User: How can a nanobody hold a largely helical surface where charged side chains sit among hydrophobic ones? The target is a thermonuclease family protein.

Target sequence: MTDETDLYFYKATVRRVVDGDTVDLDVDLGMKCHVHERIRFNNFDAPETYGVKKDSEEYQRGLAAKIELQTLLPVGREVFVKTFKDKTGKYGRYIAQIFTGGINVGEFMVSSGHEK

Starting nanobody: QVQLVESGGGLVQAGGSLRLSCGASGTTSGFESMGWYRQASGKQRELVASISSKGTPYYADSVKGRFTISRDNAKNTVYLQMNSLKPEDTAVYYCKALDLTRTSLPPYWGQGTQVTVSS

Here is the predicted structure of the unmutated complex.
């Protein structure tokens, strides 16, 4: 280990985009160990689509966020995920940042205008 | 239907500059985000830069400090000023736009413009 910023940094493959700030990943932990985890961004919060009326502005903005995220993270895309030690969301999701192609995905989503 | 048309690609020597433009036609609304992706031969399409309707840009690390994205919301046009070009920047550059009023549809893509940087 050469730098603490290298801890909790894993290669992963996108399994699906669940909504505008939640992604299911196949996380490669090394040593022939893989887990399937649902990841919520620690640095981005999208408009809600679950439990929200489909004709609402919030639903439409949330759908736009999901589509934007799917464009960057198609199924099968290799990514890197940085998880935060001992952080699990109230609803059983890991809190993390996702990186691909020199892009911090959460920062990209904020810059693109998709924050709640 | 919206069409995105890129222009400004071409052949340039390393260290040189190009300016890409992408104009939209057929729309009656603005775009939530516009940006540039690129695809080098044999590689997956990757994000280069994006810019929000409010003018907030985002850049891939490989182009930070060399490329500048801007947009003209009145014309639904996005620009990419590319300076200090490297052979590694050689790719087909695609314009991408997400229509705010048609969020149930996939993003719009241009046909692409070739940028070739000779060493």
């Amino acid at each position: 280990m050469t730098d603490e910023t290298d801890l909790y940094f894993y290669k992963a493959t996108v399994r699906r985009v669940v909504d505008g700030d939640t992604v299911d990943l196949d996380v490669d932990l090394g040593m022939k160990c893989h887990v399937h985890e649902r990841i919520r961004f620690n640095n981005f919060d999208a408009p809600e689509t679950y439990g929200v009326k489909k004709d609402s502005e919030e639903y439409q903005r949330g759908l736009a966020a999901k589509i934007e995220l799917q464009t960057l993270l198609p199924v099968g895309r290799e990514v890197f995920v940085k998880t935060f030690k001992d952080k699990t969301g109230k609803y059983g999701r890991y809190i993390a940042q996702i990186f691909t192609g020199g892009i911090n995905v959460g920062e990209f989503m904020v810059s693109s205008g998709h924050e709640k | 239907q919206v069409q995105l048309v890129e222009s400004g690609g071409g052949l340039v020597q390393a260290g040189g500059s190009l300016r890409l433009s992408c104009g939209a036609s057929g729309t009656t609304s603005g775009f939530e985000s516009m940006g540039w992706y690129r695809q080098a031969s044999g590689k997956q399409r990757e994000l280069v830069a994006s810019i929000s309707s409010k003018g907030t840009p985002y850049y891939a690390d490989s182009v930070k400090g060399r490329f500048t994205i801007s947009r003209d919301n009145a014309k639904n046009t996005v620009y990419l000023q590319m300076n200090s070009l490297k052979p590694e920047d050689t790719a087909v550059y695609y314009c991408k736009a997400l229509d705010l009023t048609r969020t149930s549809l996939p993003p719009y893509w241009g046909q692409g413009t070739q940028v070739t940087v000779s060493s």

Advisor: It has to cover nonpolar surface while finding partners for the polar groups it buries. Every structure and outcome here is a model's prediction, not a measurement. Numbering runs sequentially along each chain, without an antibody scheme.

Initially, binder L47 and Y58 cover target I103 and F108, binder Y37 and W109 meet target T71, and binder S33 and K96 pair with target E68. Each trial is compared with the parent, the best design so far.

User: What do S33F in CDR1 and S104P in CDR3 do?

Advisor: Computed binding goes down sharply. In the parent, S33 hydrogen-bonds to target E68, and binder S104 grazes target L63. Phenylalanine cannot make that bond, and proline restricts the backbone. Either could matter, but the variant cannot be placed reliably, so its contacts are unknown.

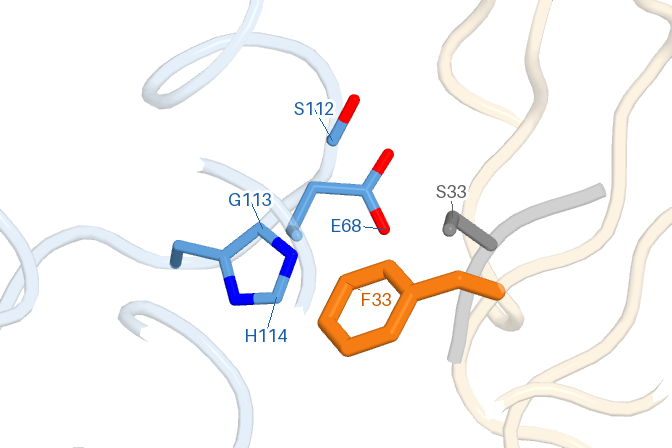
Binder S33F near target E68, S112, G113 and H114, with the old side chain gray, the new one orange and target residues blue. Here and below, any dashes link polar atoms that lie close in one sampled model; only those that persist from model to model count as bonds in the text.

User: And Y58F with Y59T, in CDR2?

Advisor: The pair is computed to be strongly unfavorable. Binder Y58 lies against target I103, E107, F108 and S111 and hydrogen-bonds to the target's N104 backbone, while binder Y59 brushes I103. Position 58 loses its hydroxyl and position 59 its ring, but with no dependable complex, this trial cannot separate them.

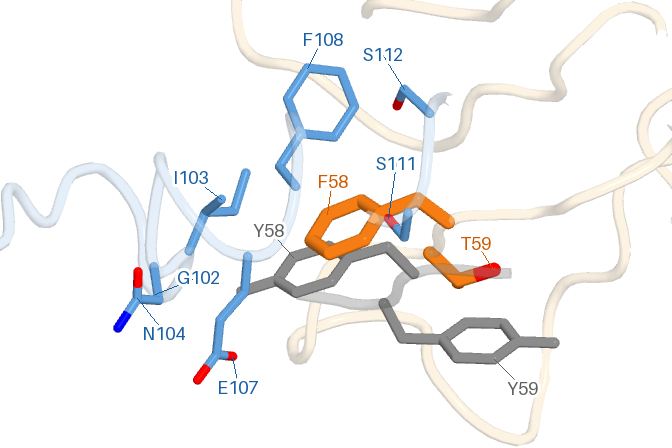
Binder Y58F and Y59T beside target I103, N104, E107 and F108.

User: What about S50A and Y58D, in the same loop?

Advisor: Computed binding falls a long way. Both parent residues touch target F108, and the variant's placement is uncertain. Aspartate removes a broad ring and would put negative charge near target E107, a plausible cost, though S50A may contribute.

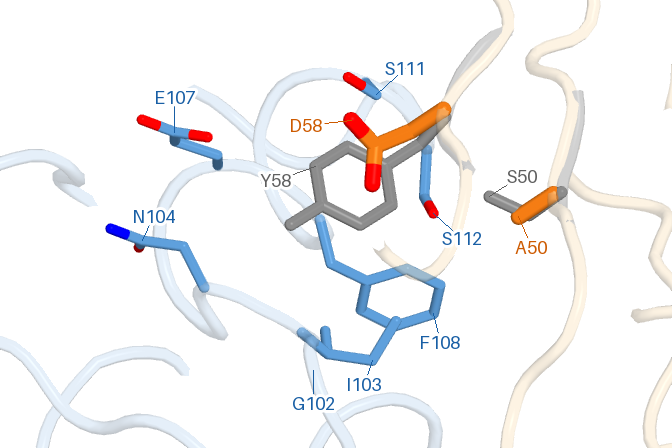
Binder Y58D and S50A laid onto the parent's pose, near target I103, E107 and F108.

User: How do S33D and the CDR3 substitution P107V fare?

Advisor: They are computed to be very unfavorable. The parent's S33 bonds to target E68, and its P107 rests on target I67. No trustworthy arrangement emerges for the variant. Aspartate might repel E68, although its effect is mixed with the loss of proline.

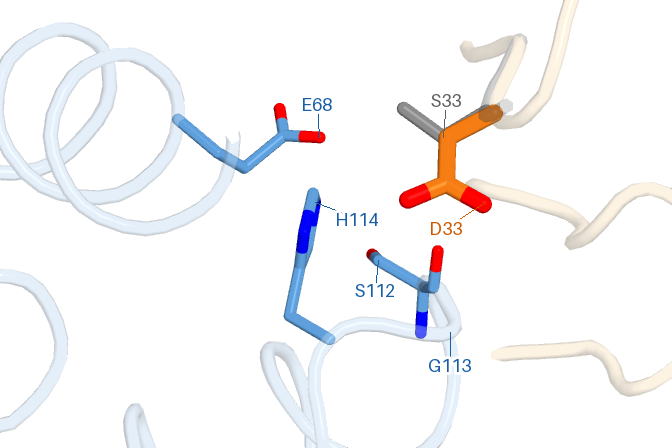
Binder S33D laid onto the parent's pose, with target E68, S112, G113 and H114.

User: What happens with E32D in CDR1 and S104Y?

Advisor: Computed binding goes down. Both positions are peripheral in the parent: E32 skims target S112 and G113, and binder S104 skims target L63. Such light contacts do not explain the loss, and the new ones cannot be established.

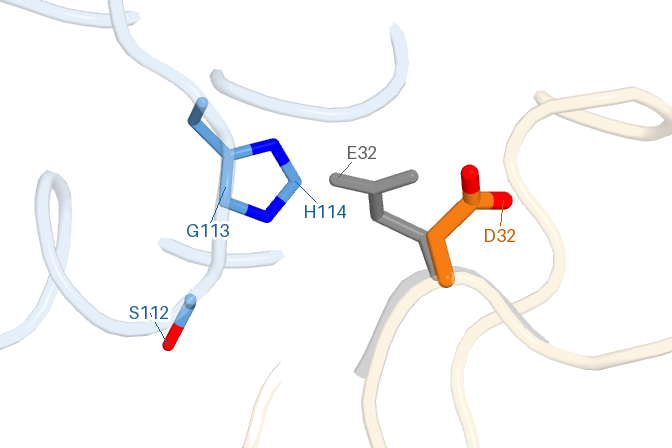
Binder E32D laid onto the parent's pose, beside target S112, G113 and H114.

User: And S33T with L98F in CDR3?

Advisor: This combination is computed to be markedly unfavorable. Binder S33 and L98 both meet target E68, with L98 also against target A64. An added methyl group and a larger ring could crowd that helix, but there is no reliable structure to confirm it.

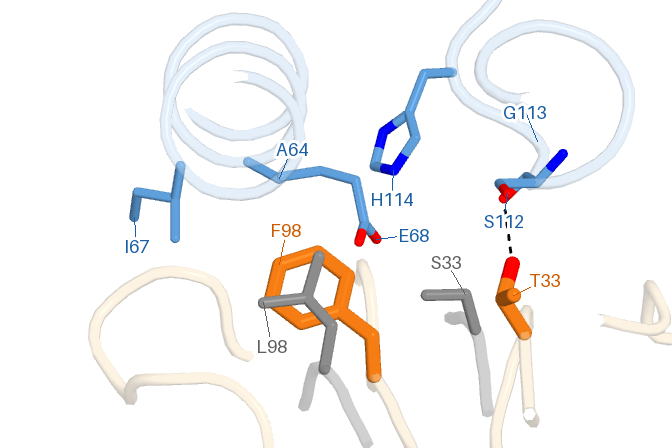
Binder L98F and S33T near target A64, I67 and E68.

User: What does Y58F do alongside L98M?

Advisor: Computed binding goes up, and this variant becomes the parent. Binder F58 keeps the ring contacts with target I103, E107, F108 and S111 while giving up the bond to N104. Binder M98 touches target A64 and E68, as leucine does, and the bond from binder S33 to E68 disappears.

These contacts offer no clear reason for the gain. The hydroxyl at 58 does appear dispensable, which casts suspicion on Y59T in the earlier pairing.

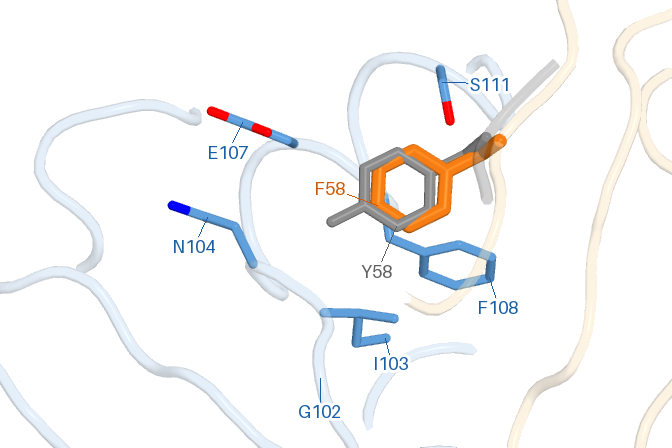
Binder Y58F with target I103, N104, E107, F108 and S111.

User: How about Y59W with K96N in CDR3?

Advisor: The result is a steep drop in computed binding. Binder K96 forms a salt bridge with target E68 and leans on T71, whereas binder Y59 only brushes target I103. The variant has no settled placement. Short, neutral asparagine cannot replace the salt bridge, which is a likely cost, though the bulky tryptophan may also interfere.

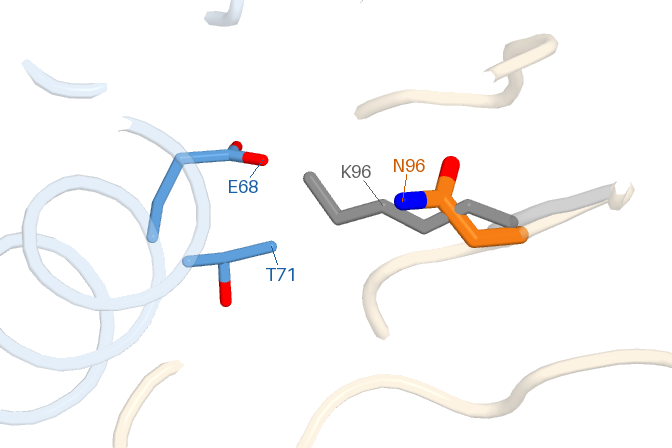
Binder K96N laid onto the parent's pose, near target E68 and T71.

User: What does L100M in CDR3 do alone?

Advisor: Computed binding is essentially unchanged, so the parent keeps L100. Leucine contacts target H114, and methionine reaches both H114 and A64. Either hydrophobic side chain seems acceptable, and the added contact brings no evident benefit.

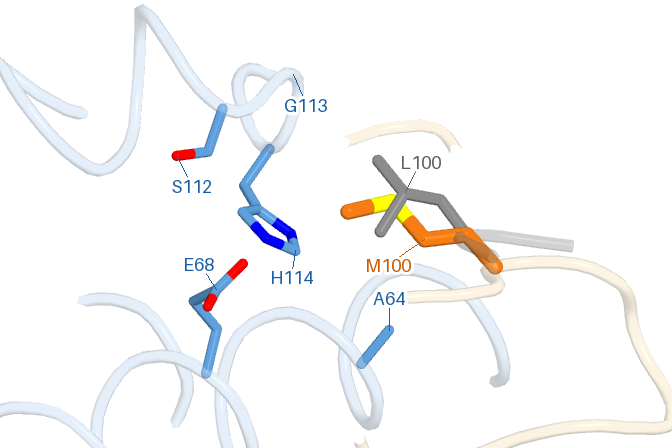
Binder L100M near target A64, E68 and H114.

User: And S33G with S50T?

Advisor: Together they are computed to be highly unfavorable. In this parent, S33 lightly touches target E68 and S112, and binder S50 lightly touches target F108 and S112. Glycine might loosen CDR1, or branched threonine might crowd the interface, but the variant's geometry is too uncertain to tell.

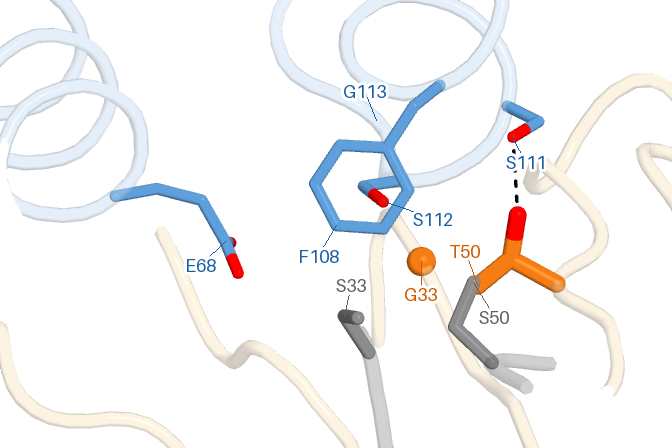
Binder S50T and S33G with target E68, F108 and S112.

User: What comes of E32Y by itself?

Advisor: It is computed to be favorable and is carried forward. Where glutamate only grazes target S112, tyrosine lies against target G113 and H114 and hydrogen-bonds to the G113 backbone. Binder S33 regains its bond to target E68, and binder S52 and T56 settle against target S112 and S111, although binder Q44 loses its packing against target R77.

The gain belongs to this one substitution, probably because a ring with a polar tip covers the target loop better than glutamate does.

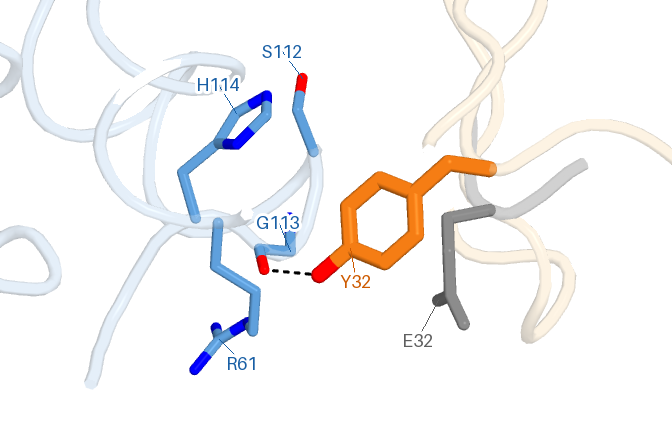
Binder E32Y beside target R61, S112, G113 and H114.

User: What about S52W and F58G, both in CDR2?

Advisor: Computed binding declines, and the nanobody sits differently. In the parent, S52 meets target S112 and F58 covers the patch around target I103 and F108. Now binder W52 occupies target L72, I103 and F108, while binder G58 just reaches target I67 and T71. Tryptophan may be filling the patch that phenylalanine vacates, at the expense of the original fit.

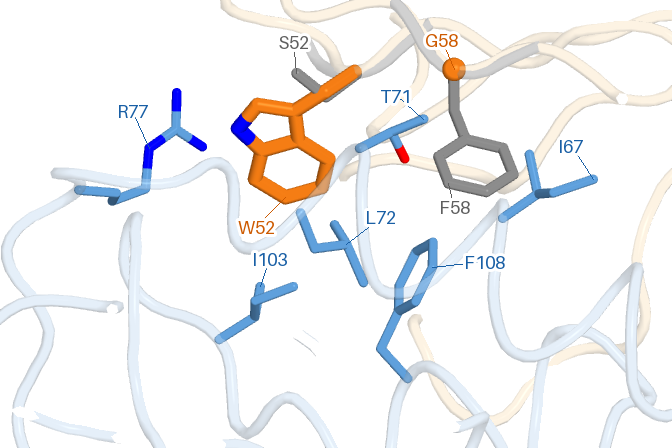
Binder S52W and F58G, with the old binder laid onto the new pose, near target I67, T71, L72, I103 and F108.

User: And P106V with P107I, in CDR3?

Advisor: That pair is computed to be unfavorable. Both prolines touch target I67, P106 only faintly. Binder I107 keeps its contact, V106 has no lasting one, and binder L105 newly meets target A64. The contacts hardly explain the decline; perhaps the prolines help hold the loop in shape.

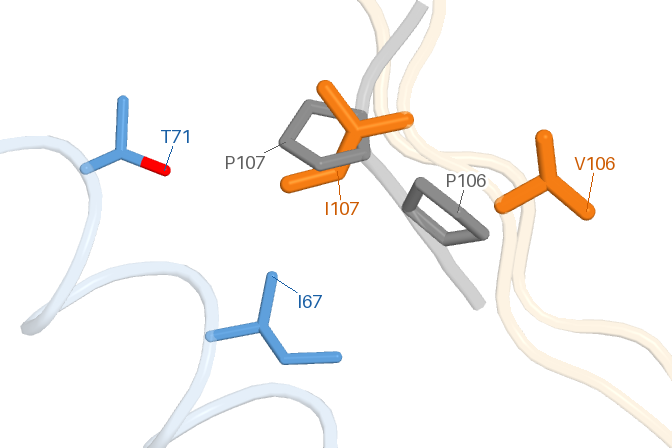
Binder P107I and P106V beside target I67 and T71.

User: What do M98L and D99L do in that loop?

Advisor: Computed binding goes up greatly, making this the new parent. Binder M98 contacts target A64, I67 and E68, and the restored leucine keeps the latter two. Neither aspartate nor leucine at 99 steadily touches the target. Elsewhere, binder Y32 gains a hydrogen bond to target R61, and binder S50 presses against target F108 and bonds to S112.

The effect may be indirect, through loop shape or one less negative charge near target E68, but neither substitution is tested alone.

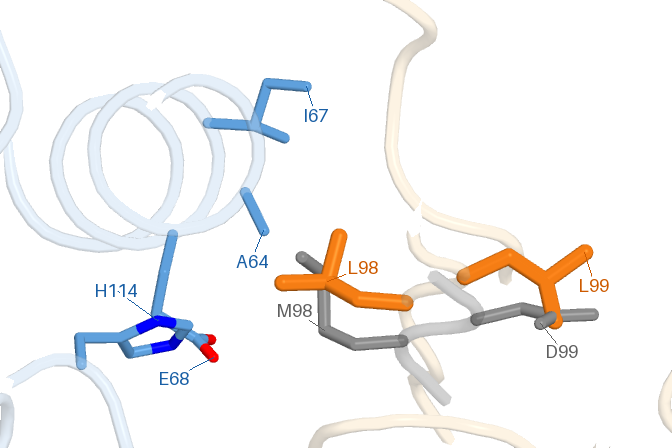
Binder M98L and D99L near target A64, I67, E68 and H114.

User: How does F58Y fare with R102S in CDR3?

Advisor: Computed binding stays about level, and the parent is retained. Tyrosine keeps the ring contacts and restores the bond to the target's N104 backbone. Binder R102 lies along target D55 and Q60, whereas serine hydrogen-bonds to Q60 and the target's K54 backbone. Binder A60 loses contact with target I103. The added hydrogen bonds bring no net gain, though opposing effects could cancel.

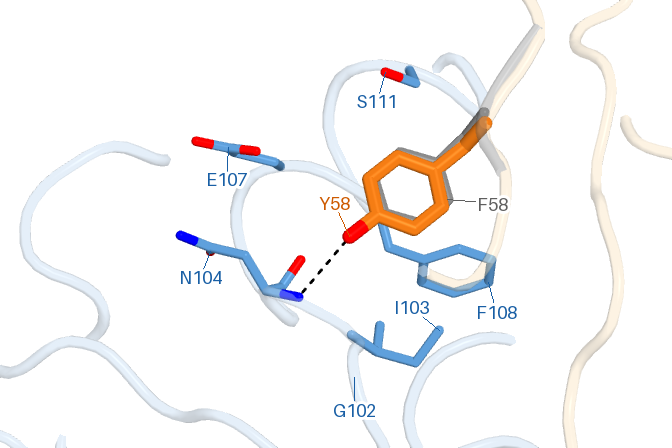
Binder F58Y with target I103, N104, E107, F108 and S111.

User: And S33R alone?

Advisor: It is computed to be severely unfavorable. The parent's serine hydrogen-bonds to target E68, and although arginine could in principle form a salt bridge there, the variant finds no convincing placement. The position probably lacks room, and binder K96 already supplies a positive partner for E68.

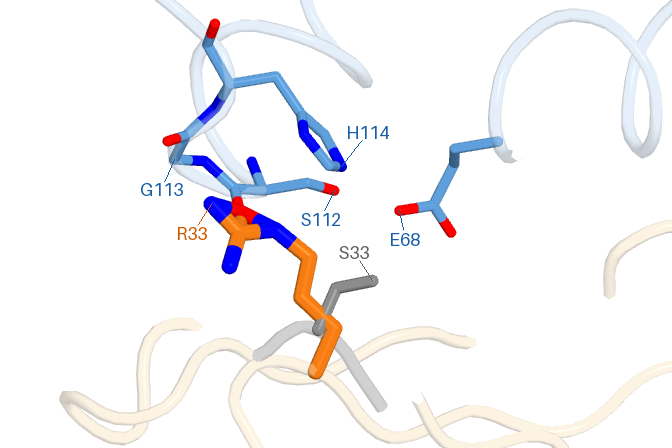
Binder S33R near target E68, S112, G113 and H114.

User: Which design is best overall, and what does this target want?

Advisor: The best carries E32Y, Y58F and D99L, with position 98 back at leucine. Its computed binding is far above that of the starting nanobody, and its interface is predicted with confidence.

Final sequence: QVQLVESGGGLVQAGGSLRLSCGASGTTSGFYSMGWYRQASGKQRELVASISSKGTPFYADSVKGRFTISRDNAKNTVYLQMNSLKPEDTAVYYCKALLLTRTSLPPYWGQGTQVTVSS

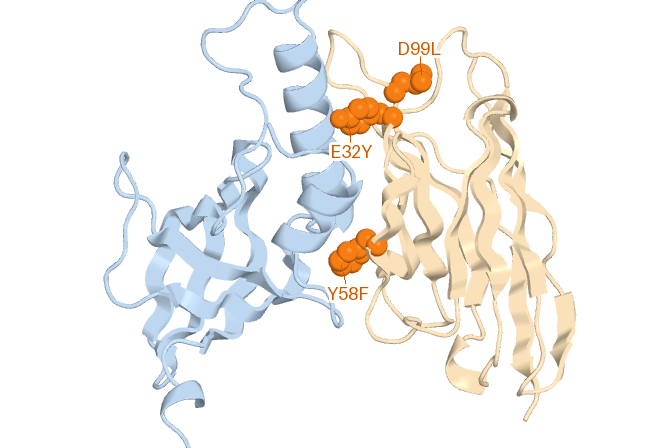
The whole final complex, with the target pale blue, the binder pale orange and side chains that differ from the start as orange spheres.

The predictions favor an aromatic ring at binder 58, with or without a hydroxyl, joining binder L47 over target I103 and F108. They favor tyrosine at binder 32 against target R61, G113 and H114. Around target E68, they favor a small serine at binder 33, a positive lysine at 96, and leucine at 98 paired with leucine at 99. The framework contacts, untested here, include Y37 and W109 on target T71, Q44 and R45 on target R77, and D61 on target G102.

The clearest thing to avoid is replacing binder S33: computed binding drops in every such trial, though only arginine is tested alone. On the weaker evidence of paired substitutions, the predictions also favor keeping binder S50, Y59 and the prolines at 106 and 107, and they disfavor removing the ring at 58 or the charge at 96.